Designing a minibinder against a DUF3237 family protein

The target is a DUF3237 family protein from the Bacteroidota/Chlorobiota group: METITKSLDINSAVKHLFDEEISLTGITEFGISWEDLISGNVVLPPQGTRFNIAFEGKVFGEKINGDIKGVDYLYVRSDGKFELNIQASILTDDGVMIHIQESGVSSPNPDGTAKLNLNLSFLTNSQEYNWLNQKQIWAVGIVDMVQGNVSMKCYTN

The starting design is an 84-residue helical minibinder: SYRERFQEIVNTSESMKEQLERLLALLEEVIKKLGPDGDPVEDILEAAKDAFGDDLDDKDNANFLRFIQFVSAIMSSEEIEKLD

The site is mainly a face of the target's strands, including Lys81, Val105, Trp138 and Tyr155, bordered by a loop bearing Ala13 and Val14. The binder meets it chiefly with helices 3 and 4. All structures and binding effects here are computed estimates, which only experiments could confirm. Each round edits the reference, meaning the best design so far.

1. What happens with alanine in place of Phe52, a helix 3 residue that rests against the target's Val105? The variant scores far below the reference, and no reliable binding pose emerges. A methyl group probably cannot fill the hydrophobic space that the ring occupies.

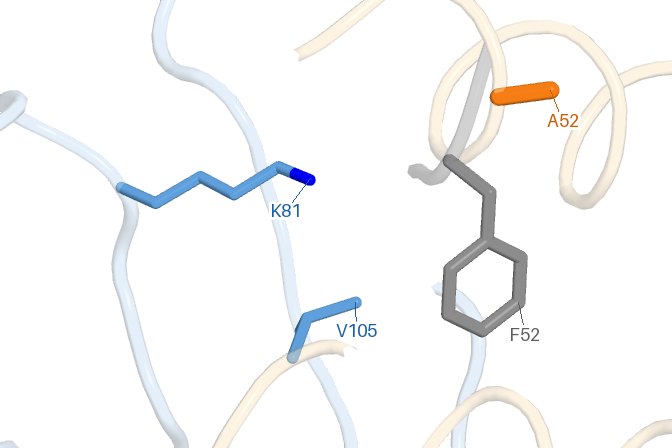
Alanine in place of Phe52, overlaid on the earlier pose near the target's Lys81 and Val105, with the old side chain gray, the new one orange and target residues blue. In every panel, a dashed line is a polar contact in that particular model; some don't hold up in repeat predictions, and the text doesn't count them.

2. How does helix 4 take lysine in place of Arg66 and glycine in place of Ala73? The arginine hydrogen-bonds to the target's Ser103 and lies against Asn119 and Trp138, while the alanine touches Asn157. This pair scores above the reference and replaces it. Lys66 keeps the arginine's partners, Gly73 only grazes the target, and the binder's Phe70 gains contact with Ile137 and Asn157. Removing the methyl may let that ring settle closer, though neither edit is tested alone.

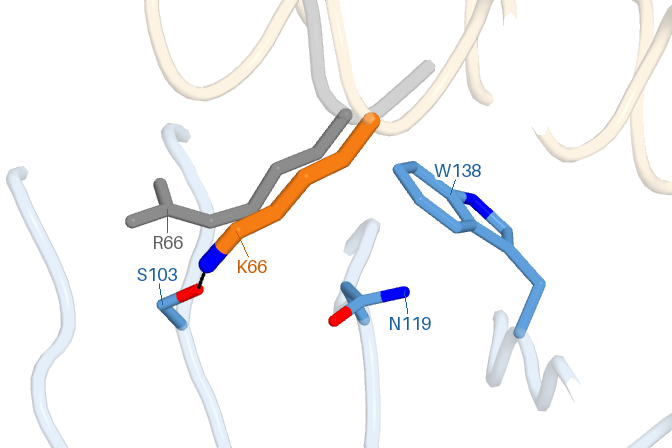
Lysine in place of Arg66, with the target's Ser103, Asn119 and Trp138.

3. What follows from histidine in place of Lys66, histidine in place of Ile74 and arginine in place of Ser77? The lysine bonds to the target's Ser103, the isoleucine meets Val14, and the serine sits against Ala13. Together the edits score far below the reference, leaving the binder's placement uncertain. Shorter reach at 66, lost hydrophobic packing at 74 or crowding at 77 could each contribute.

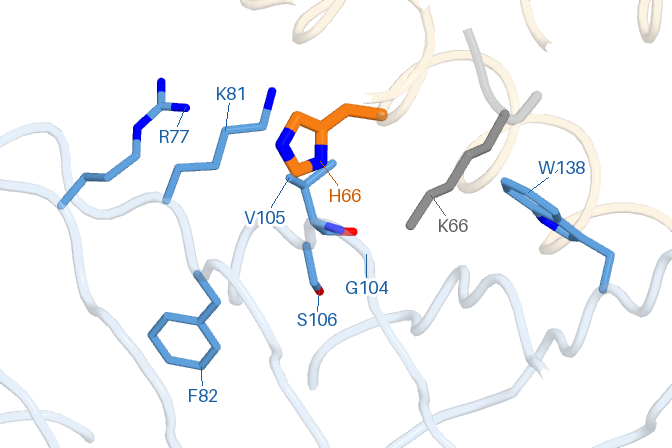
Histidine in place of Lys66, overlaid on the earlier pose, with target residues including Gly104, Val105 and Trp138.

4. What about leucine in place of Gln69 and tyrosine in place of Glu79? The backbone of Gln69 bonds to the target's Gln136, while Glu79, in helix 5, lies along Ser12 and Ala13 and bonds to the backbones of Asn11 and Ala13. The result scores far below the reference, without a trustworthy pose. Tyrosine may fit that loop poorly, but the leucine could equally be responsible.

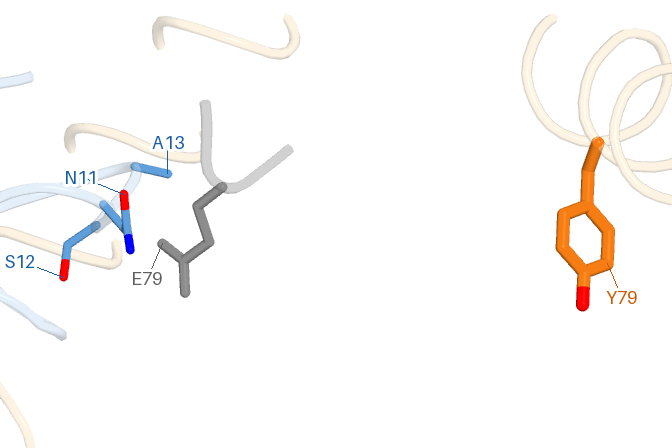
Tyrosine in place of Glu79, overlaid on the earlier pose beside the target's Asn11, Ser12 and Ala13.

5. How does phenylalanine in place of Asp43 fare? This helix 3 aspartate forms a salt bridge with the target's Lys153 and a hydrogen bond with Tyr155. The edit scores below the reference. The ring lies against Val140 and Lys153 but can make neither polar link. Elsewhere, the binder's Asp50 gains a salt bridge to Lys115 and its Glu79 loses the bond to Ala13. Hydrophobic contact seems a poor exchange for a well-paired charge.

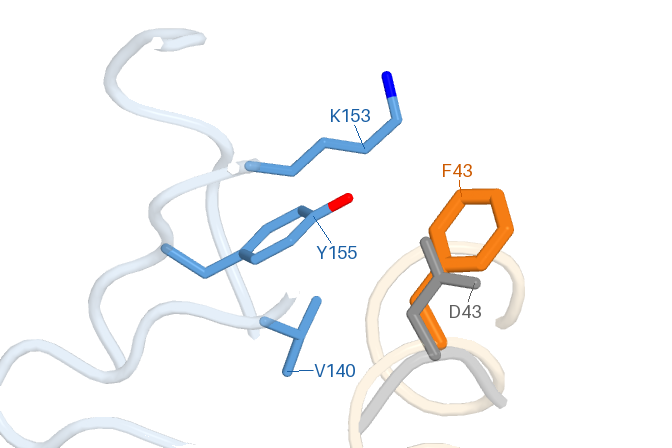
Phenylalanine in place of Asp43, with the target's Val140, Lys153 and Tyr155.

6. What does isoleucine in place of Gln69 do, given that the glutamine meets the target's Gln136 through its backbone? It scores far below the reference, and the complex cannot be modelled with confidence. That contact does not explain the drop, since isoleucine has the same backbone. With round 4, the result suggests that hydrophobic side chains suit this position poorly.

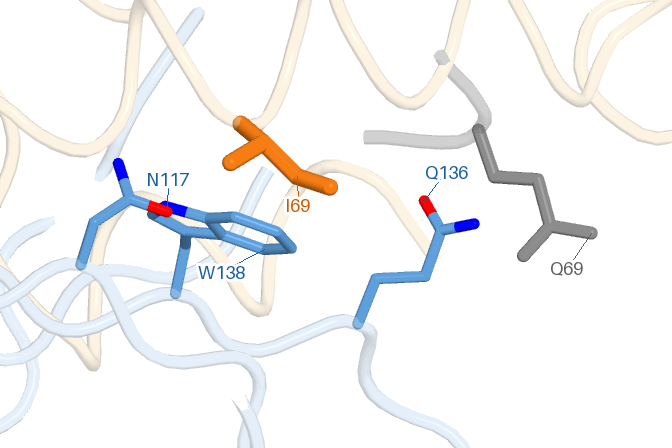
Isoleucine in place of Gln69, overlaid on the earlier pose near the target's Asn117, Gln136 and Trp138.

7. What comes of glutamine in place of Phe70? This helix 4 residue nestles among the target's Gln136, Ile137, Trp138, Thr156 and Asn157, and its backbone bonds to Asn157. The variant scores far below the reference and has no dependable pose. A flexible amide probably cannot reproduce the broad, flat surface that the ring offers.

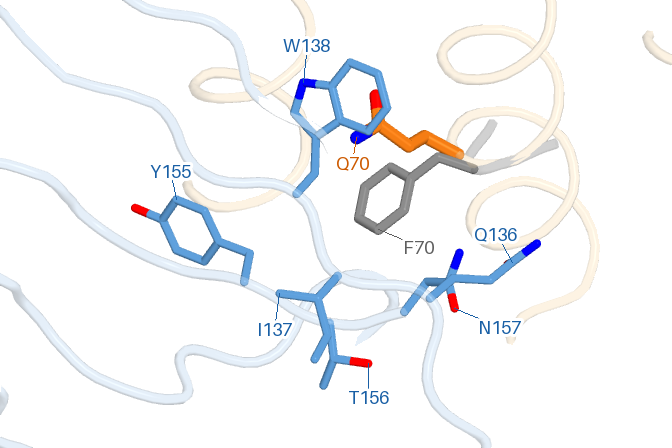
Glutamine in place of Phe70, overlaid on the earlier pose, with the target's Gln136 to Trp138 and Tyr155 to Asn157.

8. What is the effect of isoleucine in place of Ala51? The alanine, in helix 3, touches the target's Asn117 and bonds through its backbone to Lys81. Isoleucine scores far below the reference, with no convincing docked arrangement. The helix likely runs too close to the strands here to admit a branched side chain.

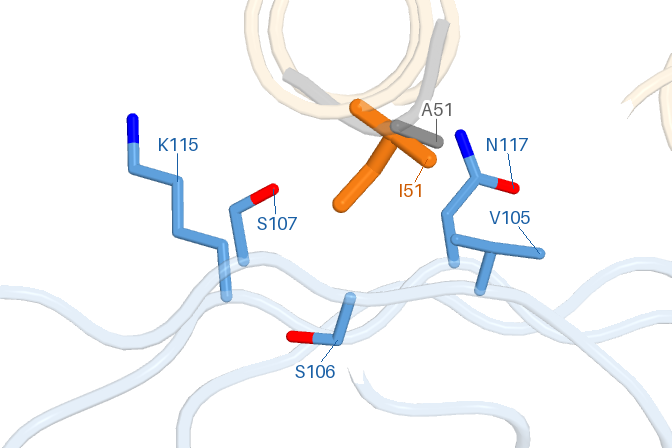
Isoleucine in place of Ala51, with target residues including Val105, Lys115 and Asn117.

9. How does the design respond to leucine in place of Pro40, which sits against the target's Val14 and Tyr155? It scores below the reference. Leucine keeps those neighbours and adds Lys15, but the binder loses its links from Asp43 to Lys153, Ala51 to Lys81 and Glu79 to Ala13. Fitting this branched hydrophobic group may nudge helix 3 out of position.

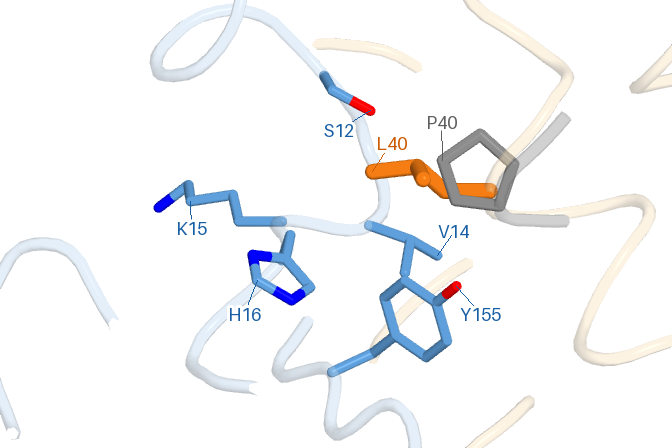
Leucine in place of Pro40, with target residues including Val14, Lys15 and Tyr155.

10. What happens with glutamate in place of Asn63, a helix 4 residue lying against the target's Gly104? The variant scores above the reference and takes over that role. Glu63 still touches Gly104 and also hydrogen-bonds to Ser103, although the binder's Glu79 loses its bond to Ala13. The longer side chain probably brings a good acceptor within reach of the serine.

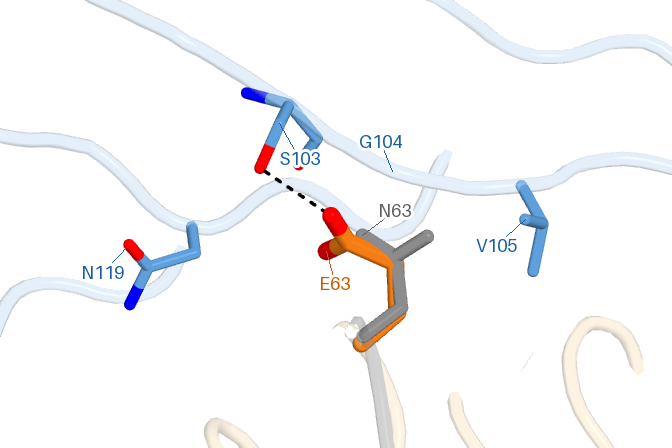
Glutamate in place of Asn63, with the target's Ser103, Gly104, Val105 and Asn119.

11. How does leucine in place of Phe70 compare? The ring still occupies the patch formed by the target's Gln136 to Trp138, Thr156 and Asn157. Leucine scores far below the reference, and its pose is unresolved. Since glutamine fares similarly, the position appears to need the ring's size and shape as well as its hydrophobicity.

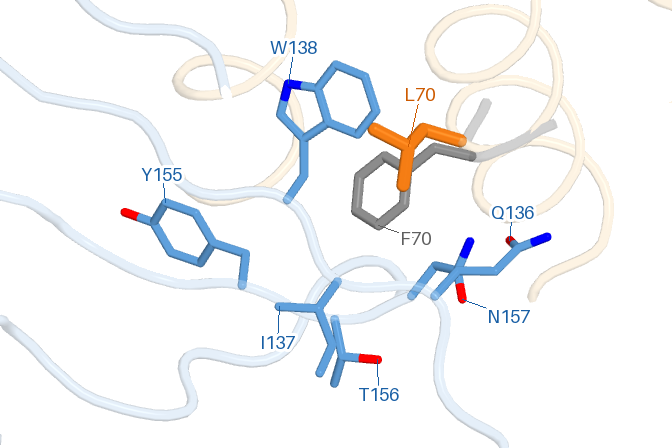
Leucine in place of Phe70, overlaid on the earlier pose, with target residues including Gln136, Trp138 and Asn157.

12. What results from glutamine in place of Ala47, where helix 3 passes over the target's Asn117 and Val140? This edit scores far below the reference. Glutamine keeps those contacts, reaches Lys115 and bonds to the backbone of Gly141, so the contacts alone do not account for the drop. Its bulk may strain a close fit.

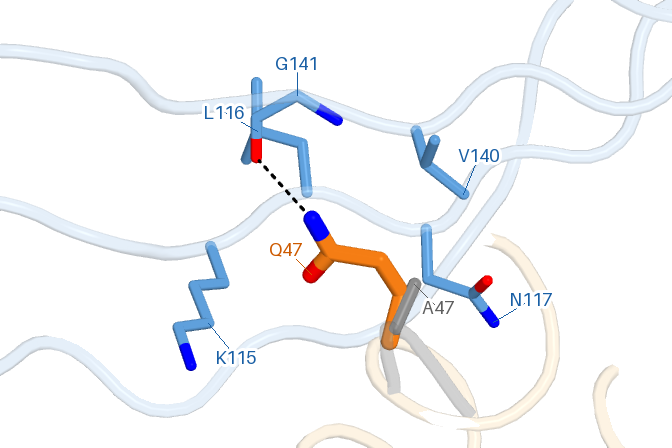
Glutamine in place of Ala47, with target residues including Lys115, Asn117, Val140 and Gly141.

13. What about tyrosine in place of Phe52, lysine in place of Asp57 and aspartate in place of Glu63? Phe52 covers the target's Val105, Asp57 sits in a loop near the like-charged Asp79, and Glu63 bonds to Ser103. The combination scores far below the reference. The binder shifts: Tyr52 only skims Val105, Lys57 finds no lasting partner, and Asp63 hardly reaches Ser103. The binder's Pro40, Lys59 and Asp60 also lose contacts. The added hydroxyl or the shortened acid may outweigh any relief of repulsion, but the effects cannot be separated.

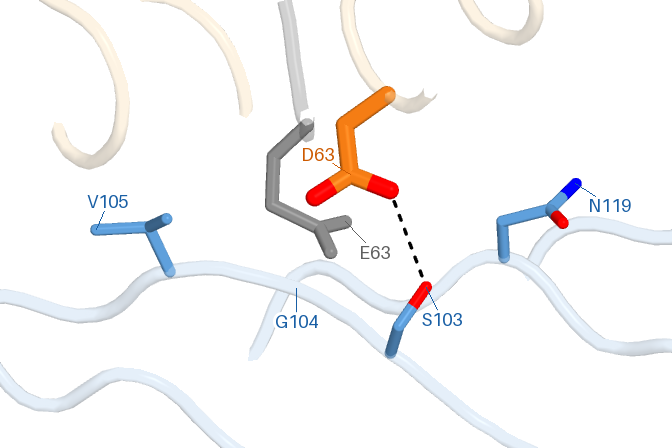
Aspartate in place of Glu63, with the target's Ser103, Gly104, Val105 and Asn119.

14. What follows from glutamate in place of Asp50 and methionine in place of Lys66? The aspartate leans on the target's Lys115, while the lysine bonds to Ser103 and lies against Asn119 and Trp138. The pair scores far below the reference and yields no credible pose. Methionine cannot donate the lysine's hydrogen bond, a plausible cause, though the longer acid may matter too.

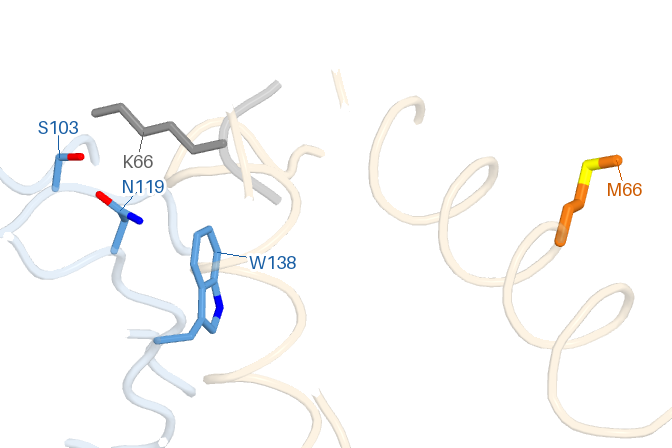
Methionine in place of Lys66, overlaid on the earlier pose near the target's Ser103, Asn119 and Trp138.

15. How does helix 3 take glutamate in place of Pro40, glycine in place of Ala47 and serine in place of Asp50? The old residues touch, respectively, the target's Val14 and Tyr155, Asn117 and Val140, and Lys115. This set scores above the reference and is kept. Glu40 and Ser50 retain those partners, while Gly47 makes only faint contact. Smaller residues at 47 and 50 may help the helix seat itself, consistent with round 12, but no single edit can be credited.

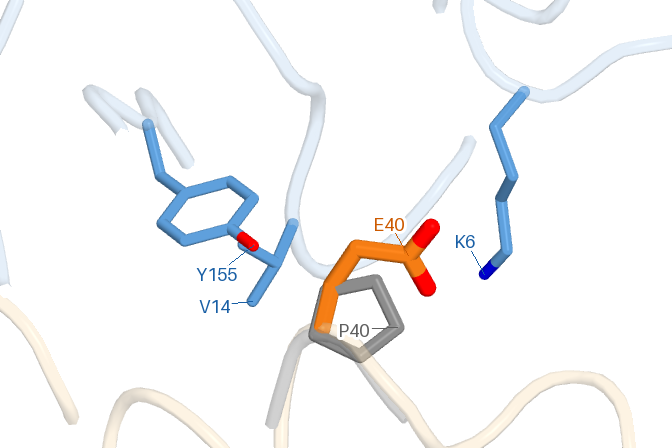
Glutamate in place of Pro40, with the target's Lys6, Val14 and Tyr155.

The best design carries the edits of rounds 2, 10 and 15, scores far above the start and has a confidently predicted interface: SYRERFQEIVNTSESMKEQLERLLALLEEVIKKLGPDGDEVEDILEGAKSAFGDDLDDKDNAEFLKFIQFVSGIMSSEEIEKLD

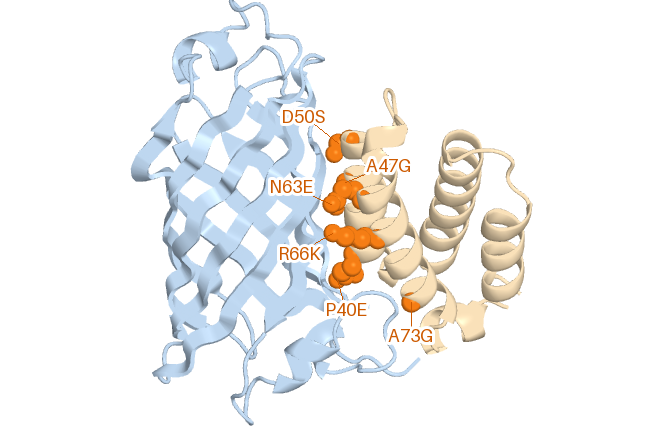
The final complex, with the target pale blue, the binder pale orange and side chains that differ from the start as orange spheres.

What does this target want from a binder? The predictions favor phenylalanine at binder position 52, against the target's Val105, and at 70, beside Trp138. They favor acids at 43, facing Lys153 and Tyr155, and at 63, where glutamate reaches Ser103. A long, basic hydrogen-bond donor at 66 also serves Ser103, though its alternatives appear only alongside other edits. In the final model, the binder's Asp55 and Asp60 pair with the target's Lys81, Asp60 also meets Arg77, and Ile74 and Glu79 hold the loop from Asn11 to Val14.

Where the helices pass close to the target, the predictions favor small residues: alanine at 51 and, with less certainty, glycine at 47 and 73 and serine at 50. They argue against bulk at 47 or 51, branched hydrophobic groups at 40 or 69, losing the ring at 52 or 70, and trading the paired charge at 43 for hydrophobic packing.